# A Helical Minibinder on the Surface of a Sulfurtransferase

The surface this binder covers, on a sulfurtransferase from Pseudomonadota, is formed mainly by a helix and a neighboring loop, where arginines and lysines lie among leucine and phenylalanine side chains. A 72-residue minibinder rests its first helix across them.

Target sequence: MKKLGFSIFIYLISTMASAEVFEIGNNQLSSLIEKQVPIIDIRRQEEWNQTGIVKDSILMTFFNKNGKADTENWLKNLDLVAKKNEPFILICRTGRRTSLVAKFLSEKLNYEKVYDVTDGITEWIKKGNTVVKP

Starting binder sequence: SEKEVIMEMDDLAEEIYVLLKIGTAPAIKKAQRLLAKLEDITENDEKLTEKTRKEYRKIVKDIKKALNKALQ

Predicted starting complex, target first:
Amino acid sequence: MKKLGFSIFIYLISTMASAEVFEIGNNQLSSLIEKQVPIIDIRRQEEWNQTGIVKDSILMTFFNKNGKADTENWLKNLDLVAKKNEPFILICRTGRRTSLVAKFLSEKLNYEKVYDVTDGITEWIKKGNTVVKP
Amino acid sequence: SEKEVIMEMDDLAEEIYVLLKIGTAPAIKKAQRLLAKLEDITENDEKLTEKTRKEYRKIVKDIKKALNKALQ
């Protein structure tokens, strides 16, 4: 058979491999935590101290002072938490920072199951959910 | 207040750096627009102290260097 059938098969594999950001609210966050999906808090240390954290959060600051990130080191730490085909949750204060990071991980690095808490820990706390000391 | 302006400047810097990491033509074009806004705030916002302006001029310079590398 000529190479045409092989090309179609490669195309179908490519379209089935989805890199996706799943925007989630607090009910889905609680459900995923119960399933032991890892949760990564990308805020800075002073923010963790000010609000507390969602229980069992992995504390991994993404944006340092002045907006810059040590992206290479952060990605090495992410690899210890989740492979590209494994689910994980990102949380920040209001969802703004995690929307940027989730987009980068999904679109550039092909992470397939990025869960982004769209309203951050601020909404989690506003709804009366529990936080713990970092 | 100066604190609120600094928060906006930091938000712009964060987004610009991520857009440069994404690196697509639309992302780079948006990074250029946001950089122009960040530079305008740095030079022209009357709420900033001169100490803050000097700090953010250095940040703008670093971002321009990163953007120039992305365009090459």
């Amino acid at each position: 058979m000529k190479k045409l059938g092989f090309s179609i098969f490669i195309y179908l594999i490519s379209t089935m491999a989805s890199a996706e950001v799943f925007e989630i609210g607090n009910n889905q966050l609680s459900s995923l935590i119960e399933k032991q999906v890892p949760i990564i808090d990308i805020r800075r240390q002073e923010e963790w101290n000010q609000t507390g954290i969602v229980k069992d959060s992995i504390l991994m600051t993404f944006f340092n002072k002045n907006g810059k990130a040590d992206t290479e080191n952060w990605l090495k730490n992410l690899d210890l938490v989740a492979k590209k085909n494994e689910p994980f949750i990102l949380i920040c204060r209001t969802g703004r920072r995690t929307s940027l990071v989730a987009k980068f991980l999904s679109e550039k690095l092909n992470y397939e199951k990025v869960y982004d808490v769209t309203d951050g820990i601020t909404e989690w706390i506003k709804k009366g959910n529990t936080v713990v000391k970092p | 207040s100066e604190k609120e302006v600094i928060m906006e400047m930091d938000d712009l810097a964060e987004e610009i750096y991520v857009l440069l990491k994404i690196g697509t033509a639309p992302a780079i074009k948006k990074a250029q627009r946001l950089l122009a806004k960040l530079e305008d705030i740095t030079e022209n916002d009357e709420k900033l102290t001169e100490k803050t302006r000097k700090e953010y001029r250095k940040i703008v310079k670093d971002i321009k260097k990163a953007l120039n590398k992305a365009l090459q």

On that first helix, the binder's D11 and E14 pair with target R96, while E15, Y17, V18, K21 and I22 extend the contact. V18 rests against target F63 and L100, and I59, on the binder's third helix, meets target N66.

Every judgment of binding here comes from scoring the interfaces of predicted structures, so neither structures nor outcomes are measured. Each variant is built on the running best and compared with it, beginning with the starting binder.

## The face of the first helix

Binder E14 lies against target F63, G67 and R97 and forms a salt bridge with R96. What happens when E14->Q swaps its acid for an amide?

The variant ranks worse. Glutamine keeps the same three packing partners but loses the salt bridge, which suggests that the charge contributes something shape alone cannot.

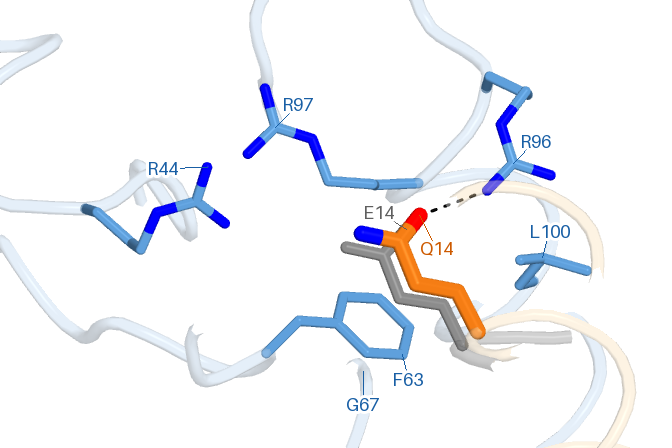
E14->Q near target F63, R96 and R97, with the old side chain gray, the new one orange and target residues blue. Throughout, dashed lines are the polar contacts of just the one model drawn; the text counts only contacts that most of the models share.

Binder K21 leans on target F104. How does a ring fare there, with K21->H?

It underperforms badly in silico, and the model cannot place the binder with confidence. Perhaps the rigid imidazole fits poorly where lysine could bend alongside the phenylalanine.

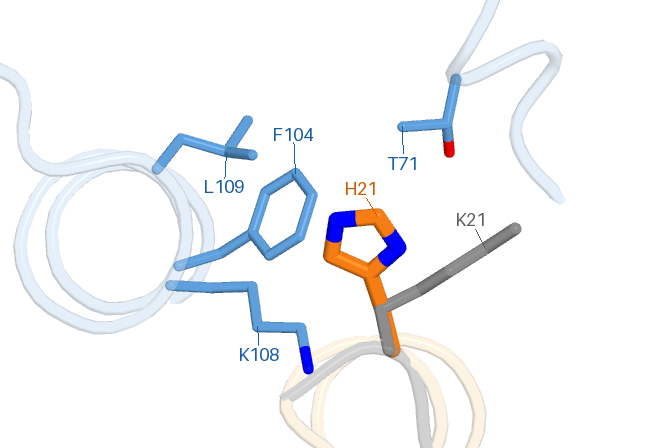
K21->H beside target T71, F104 and K108.

Next door, binder I22 touches target K103 and F104. What does I22->W do with a much larger hydrophobic side chain?

The predicted loss is large. No reliable bound arrangement emerges, so crowding by the bulky indole is only a plausible guess.

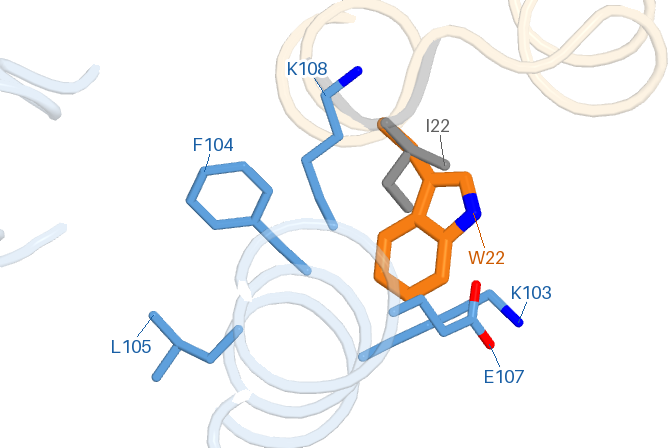
I22->W with target K103, F104, E107 and K108.

Binder Y17 sits against target K68. Does it matter if Y17->F removes just the hydroxyl?

By the model, this variant is far less likely to bind, and its placement becomes uncertain. The hydroxyl may suit this polar loop, but tyrosine's packing contact does not explain so large an effect.

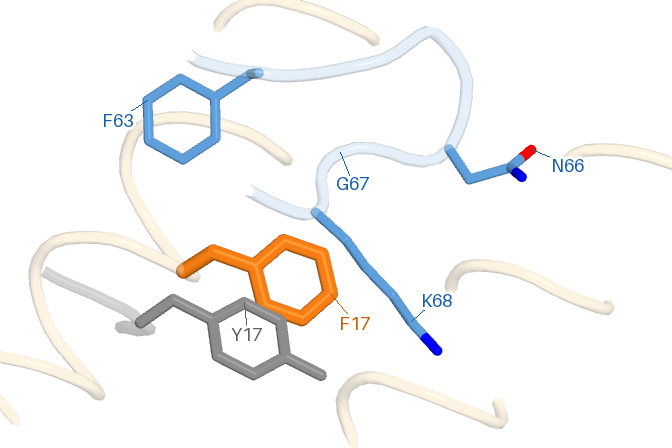
Y17->F beside target N66, G67 and K68.

Return to binder I22, against target K103 and F104. What comes of I22->M, which offers a longer, unbranched chain?

This mutation is expected to help, and it joins the running best. M22 keeps target F104, trades K103 for E107 and adds a backbone hydrogen bond with K108. Methionine's flexibility probably lets it settle along the target helix in a way that branched isoleucine and bulky tryptophan cannot.

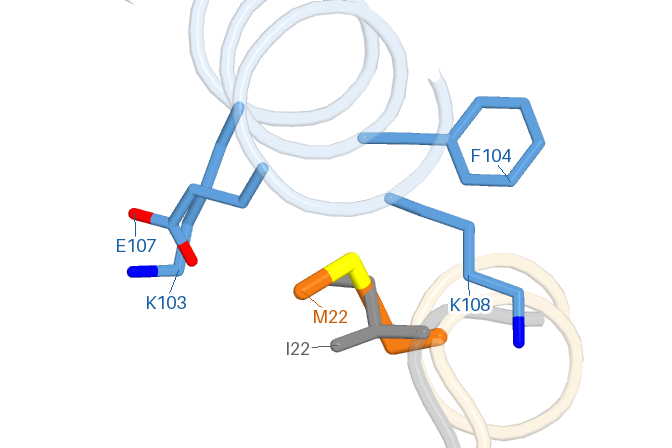
I22->M among target K103, F104, E107 and K108.

## Around the target's arginines

Binder D11 touches target R96 and forms a salt bridge with it. How does the small, nonpolar replacement D11->V compare?

It ranks far worse, with no dependable model of the complex. Valine cannot pair with arginine's charge, which is the likely cost, and its branching is also a modest liability in a helix.

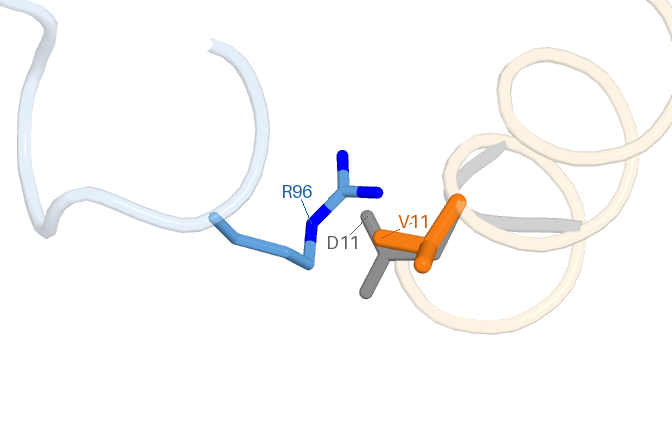
D11->V opposite target R96.

Suppose the binder's contact with target R96 stays polar. What follows from D11->Q?

This too is expected to hurt greatly, and the binder finds no convincing position. Glutamine can form hydrogen bonds, but these apparently do not substitute for a negative charge.

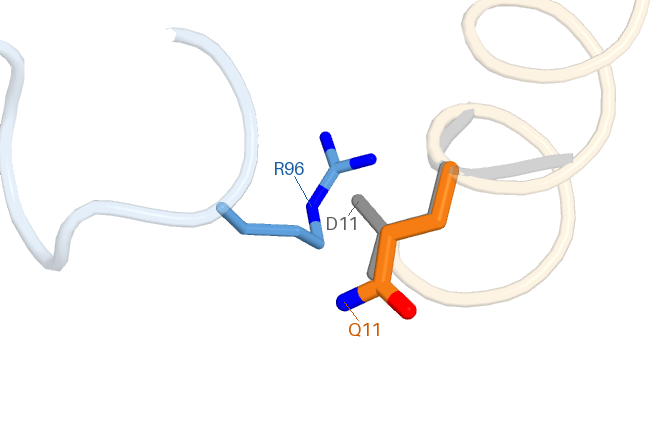
D11->Q facing target R96.

In the running best, binder E14 forms salt bridges with both target R44 and R96 while touching F63, G67 and R97. With an aromatic neighbor at hand, what does E14->F bring?

It brings a steep predicted loss and leaves the complex poorly defined. Phenylalanine probably adds bulk among the arginines while depriving them of a charge partner.

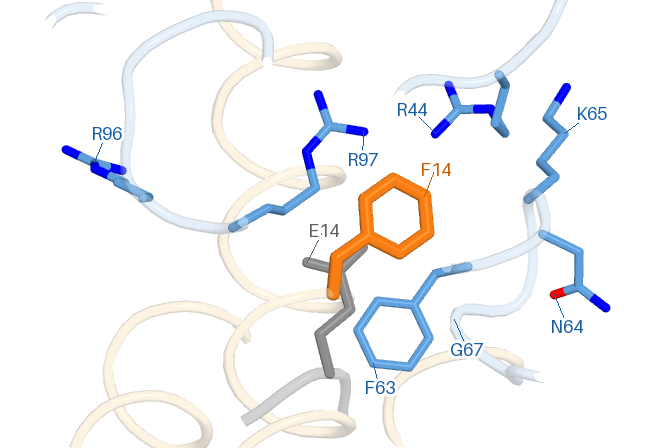
E14->F amid target R44, F63, R96 and R97.

What if the binder offers those same arginines an acid one carbon shorter, through E14->D?

The variant underperforms by a wide margin, without a trustworthy bound structure. Taken with the glutamine result, this implies that the position needs reach as well as charge.

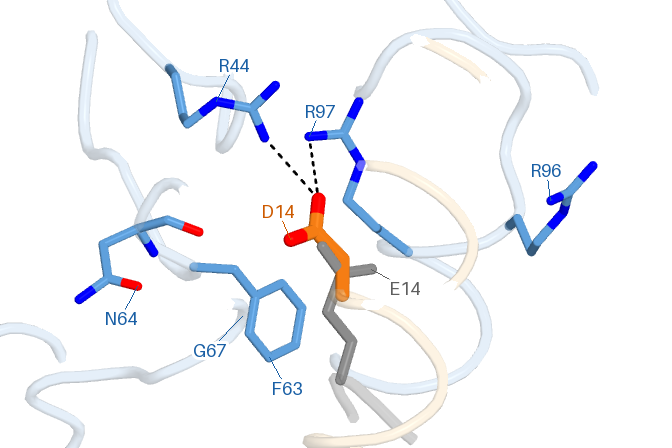
E14->D near target R44, F63, R96 and R97.

## The third helix

Binder E55 has no consistent contact with the target. Does E55->H make any difference?

It ranks better, so the running best now carries I22->M/E55->H. H55 only grazes target N66, too little to explain the predicted gain.

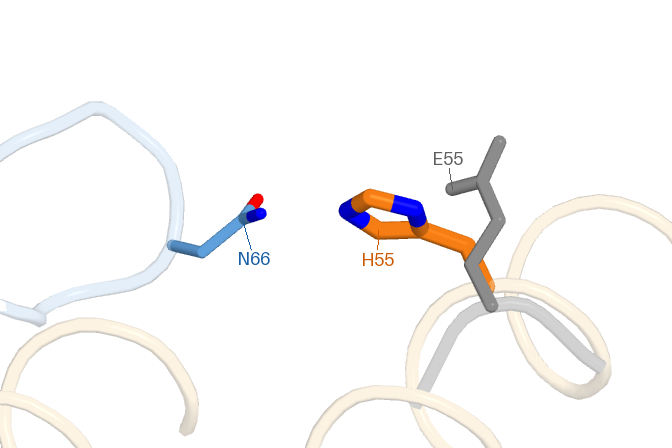
E55->H near target N66.

## Along the target's helix

Binder K21 still rests on target F104. What happens when K21->E reverses its charge?

The variant outperforms the running best in silico and replaces it. E21 retains target F104, adds contact with T71 and makes a backbone hydrogen bond with K108. An acid may suit this lysine-rich surface better than either lysine or a largely neutral histidine, although no salt bridge appears.

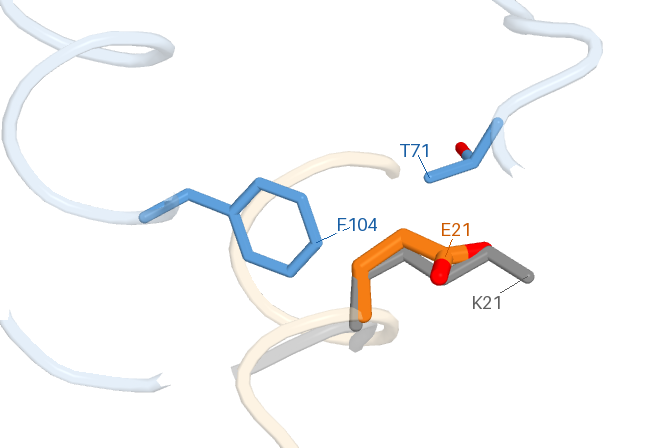
K21->E beside target T71 and F104.

With binder E21 now touching target T71, F104 and K108, how does the shorter acid of E21->D fare?

It ranks about the same, and E21 stays. D21 still meets target T71 and F104, with a hydrogen bond to T71 in place of the one to K108. The exchange seems roughly even, so length appears to matter less here than at binder position 14.

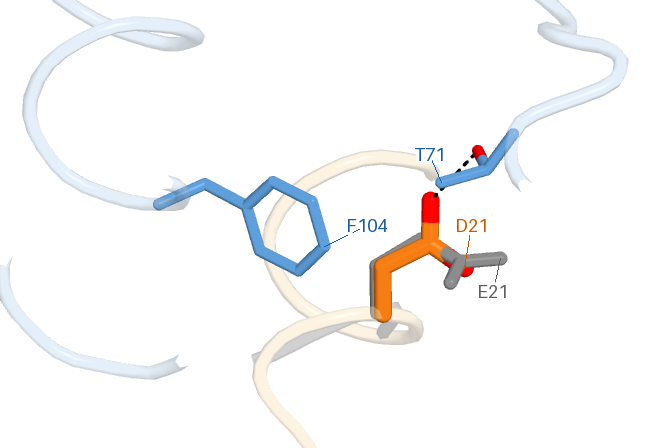
E21->D with target T71 and F104.

Binder E15 lies against the nonpolar target L100. What does an aromatic side chain make of that contact, in E15->Y?

The model finds this variant less likely to bind. Y15 touches the same leucine and gains no other partner. Losing a negative charge near a basic surface may be the cost, though the contacts do not settle it.

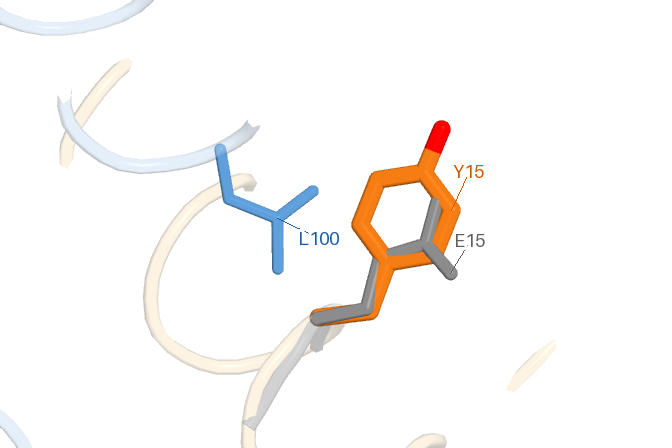
E15->Y against target L100.

## The target's loop and the arginines beside it

Binder A13 just brushes target N66 and G67. What results when A13->N puts an amide there?

The mutation is expected to hurt. N13 makes a hydrogen bond to the backbone of target N66, but other contacts shift. Binder Y17 leaves target G67 and picks up F62 and A69, including a hydrogen bond to the A69 backbone, while binder I59 loses target N66. The rearrangement seems to cost more than the new bonds return.

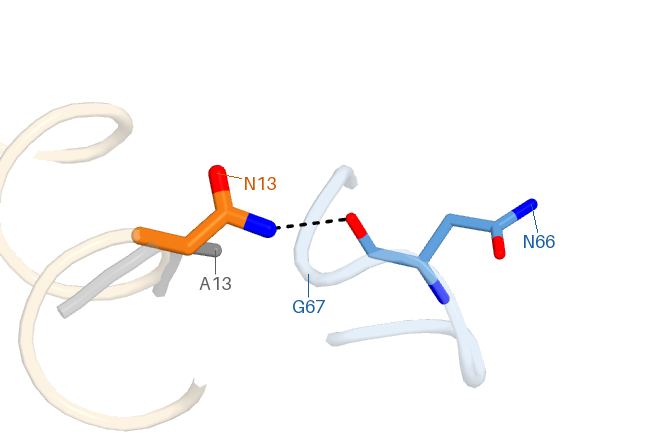
A13->N beside target N66 and G67.

Binder E14 at this stage touches target F63, G67 and R97 and pairs with R96. How does charge reversal play out here, with E14->K?

It ranks far worse, and the model settles on no credible complex. Repulsion from the arginines is a likely contributor, consistent with the preference for glutamate over every replacement tried here.

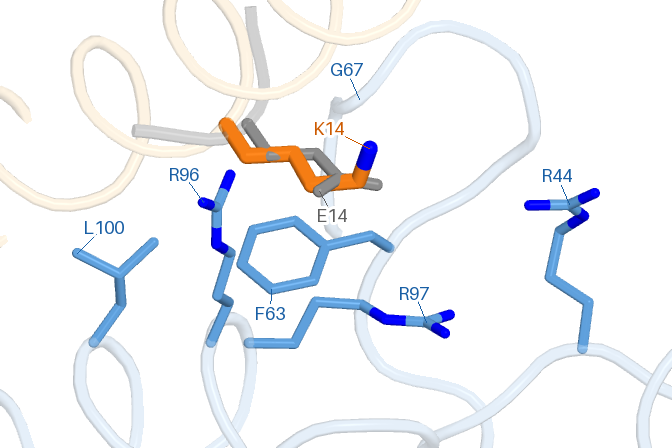
E14->K among target R44, F63, R96 and R97.

Binder D11 still holds its salt bridge to target R96. What does the long, flexible side chain of D11->M do there?

The result is a predicted loss. M11 stays against target R96 but forms no salt bridge. That packing may explain why the drop is milder than with valine or glutamine, though those were tested on an earlier running best.

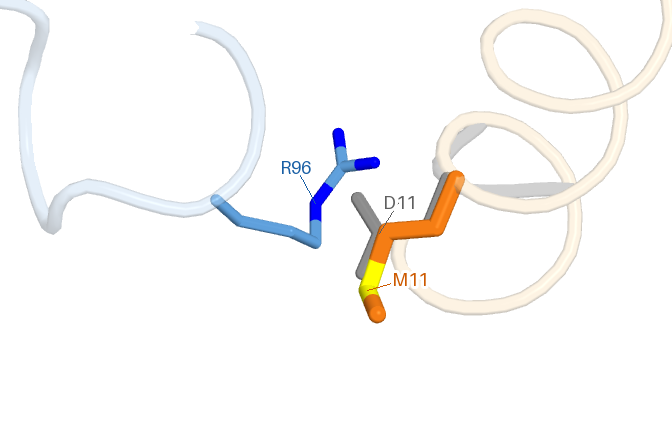
D11->M alongside target R96.

## The interface as a whole

The overall best design carries K21->E/I22->M/E55->H. It ranks far better than the start, and its interface is predicted with confidence.

Final binder sequence: SEKEVIMEMDDLAEEIYVLLEMGTAPAIKKAQRLLAKLEDITENDEKLTEKTRKHYRKIVKDIKKALNKALQ

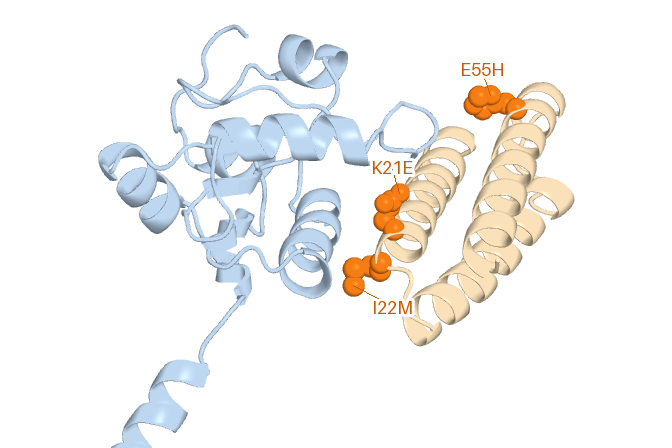
The final complex, with the target pale blue, the binder pale orange and side chains that differ from the start as orange spheres.

The predictions favor a binder whose first helix presents two acids to target R96: aspartate at position 11 and, specifically, glutamate at 14. Near target F104, they favor an acid of either length at binder position 21 and a flexible methionine at 22. They also prefer glutamate to tyrosine at 15, tyrosine to phenylalanine at 17, alanine to asparagine at 13 and, for unclear reasons, histidine to glutamate at 55. Binder V18 and I59 supply further packing, though neither is varied.

By the same predictions, a binder should avoid losing the negative charge at 11 or 14, shortening the acid at 14, or placing histidine at 21 or tryptophan at 22.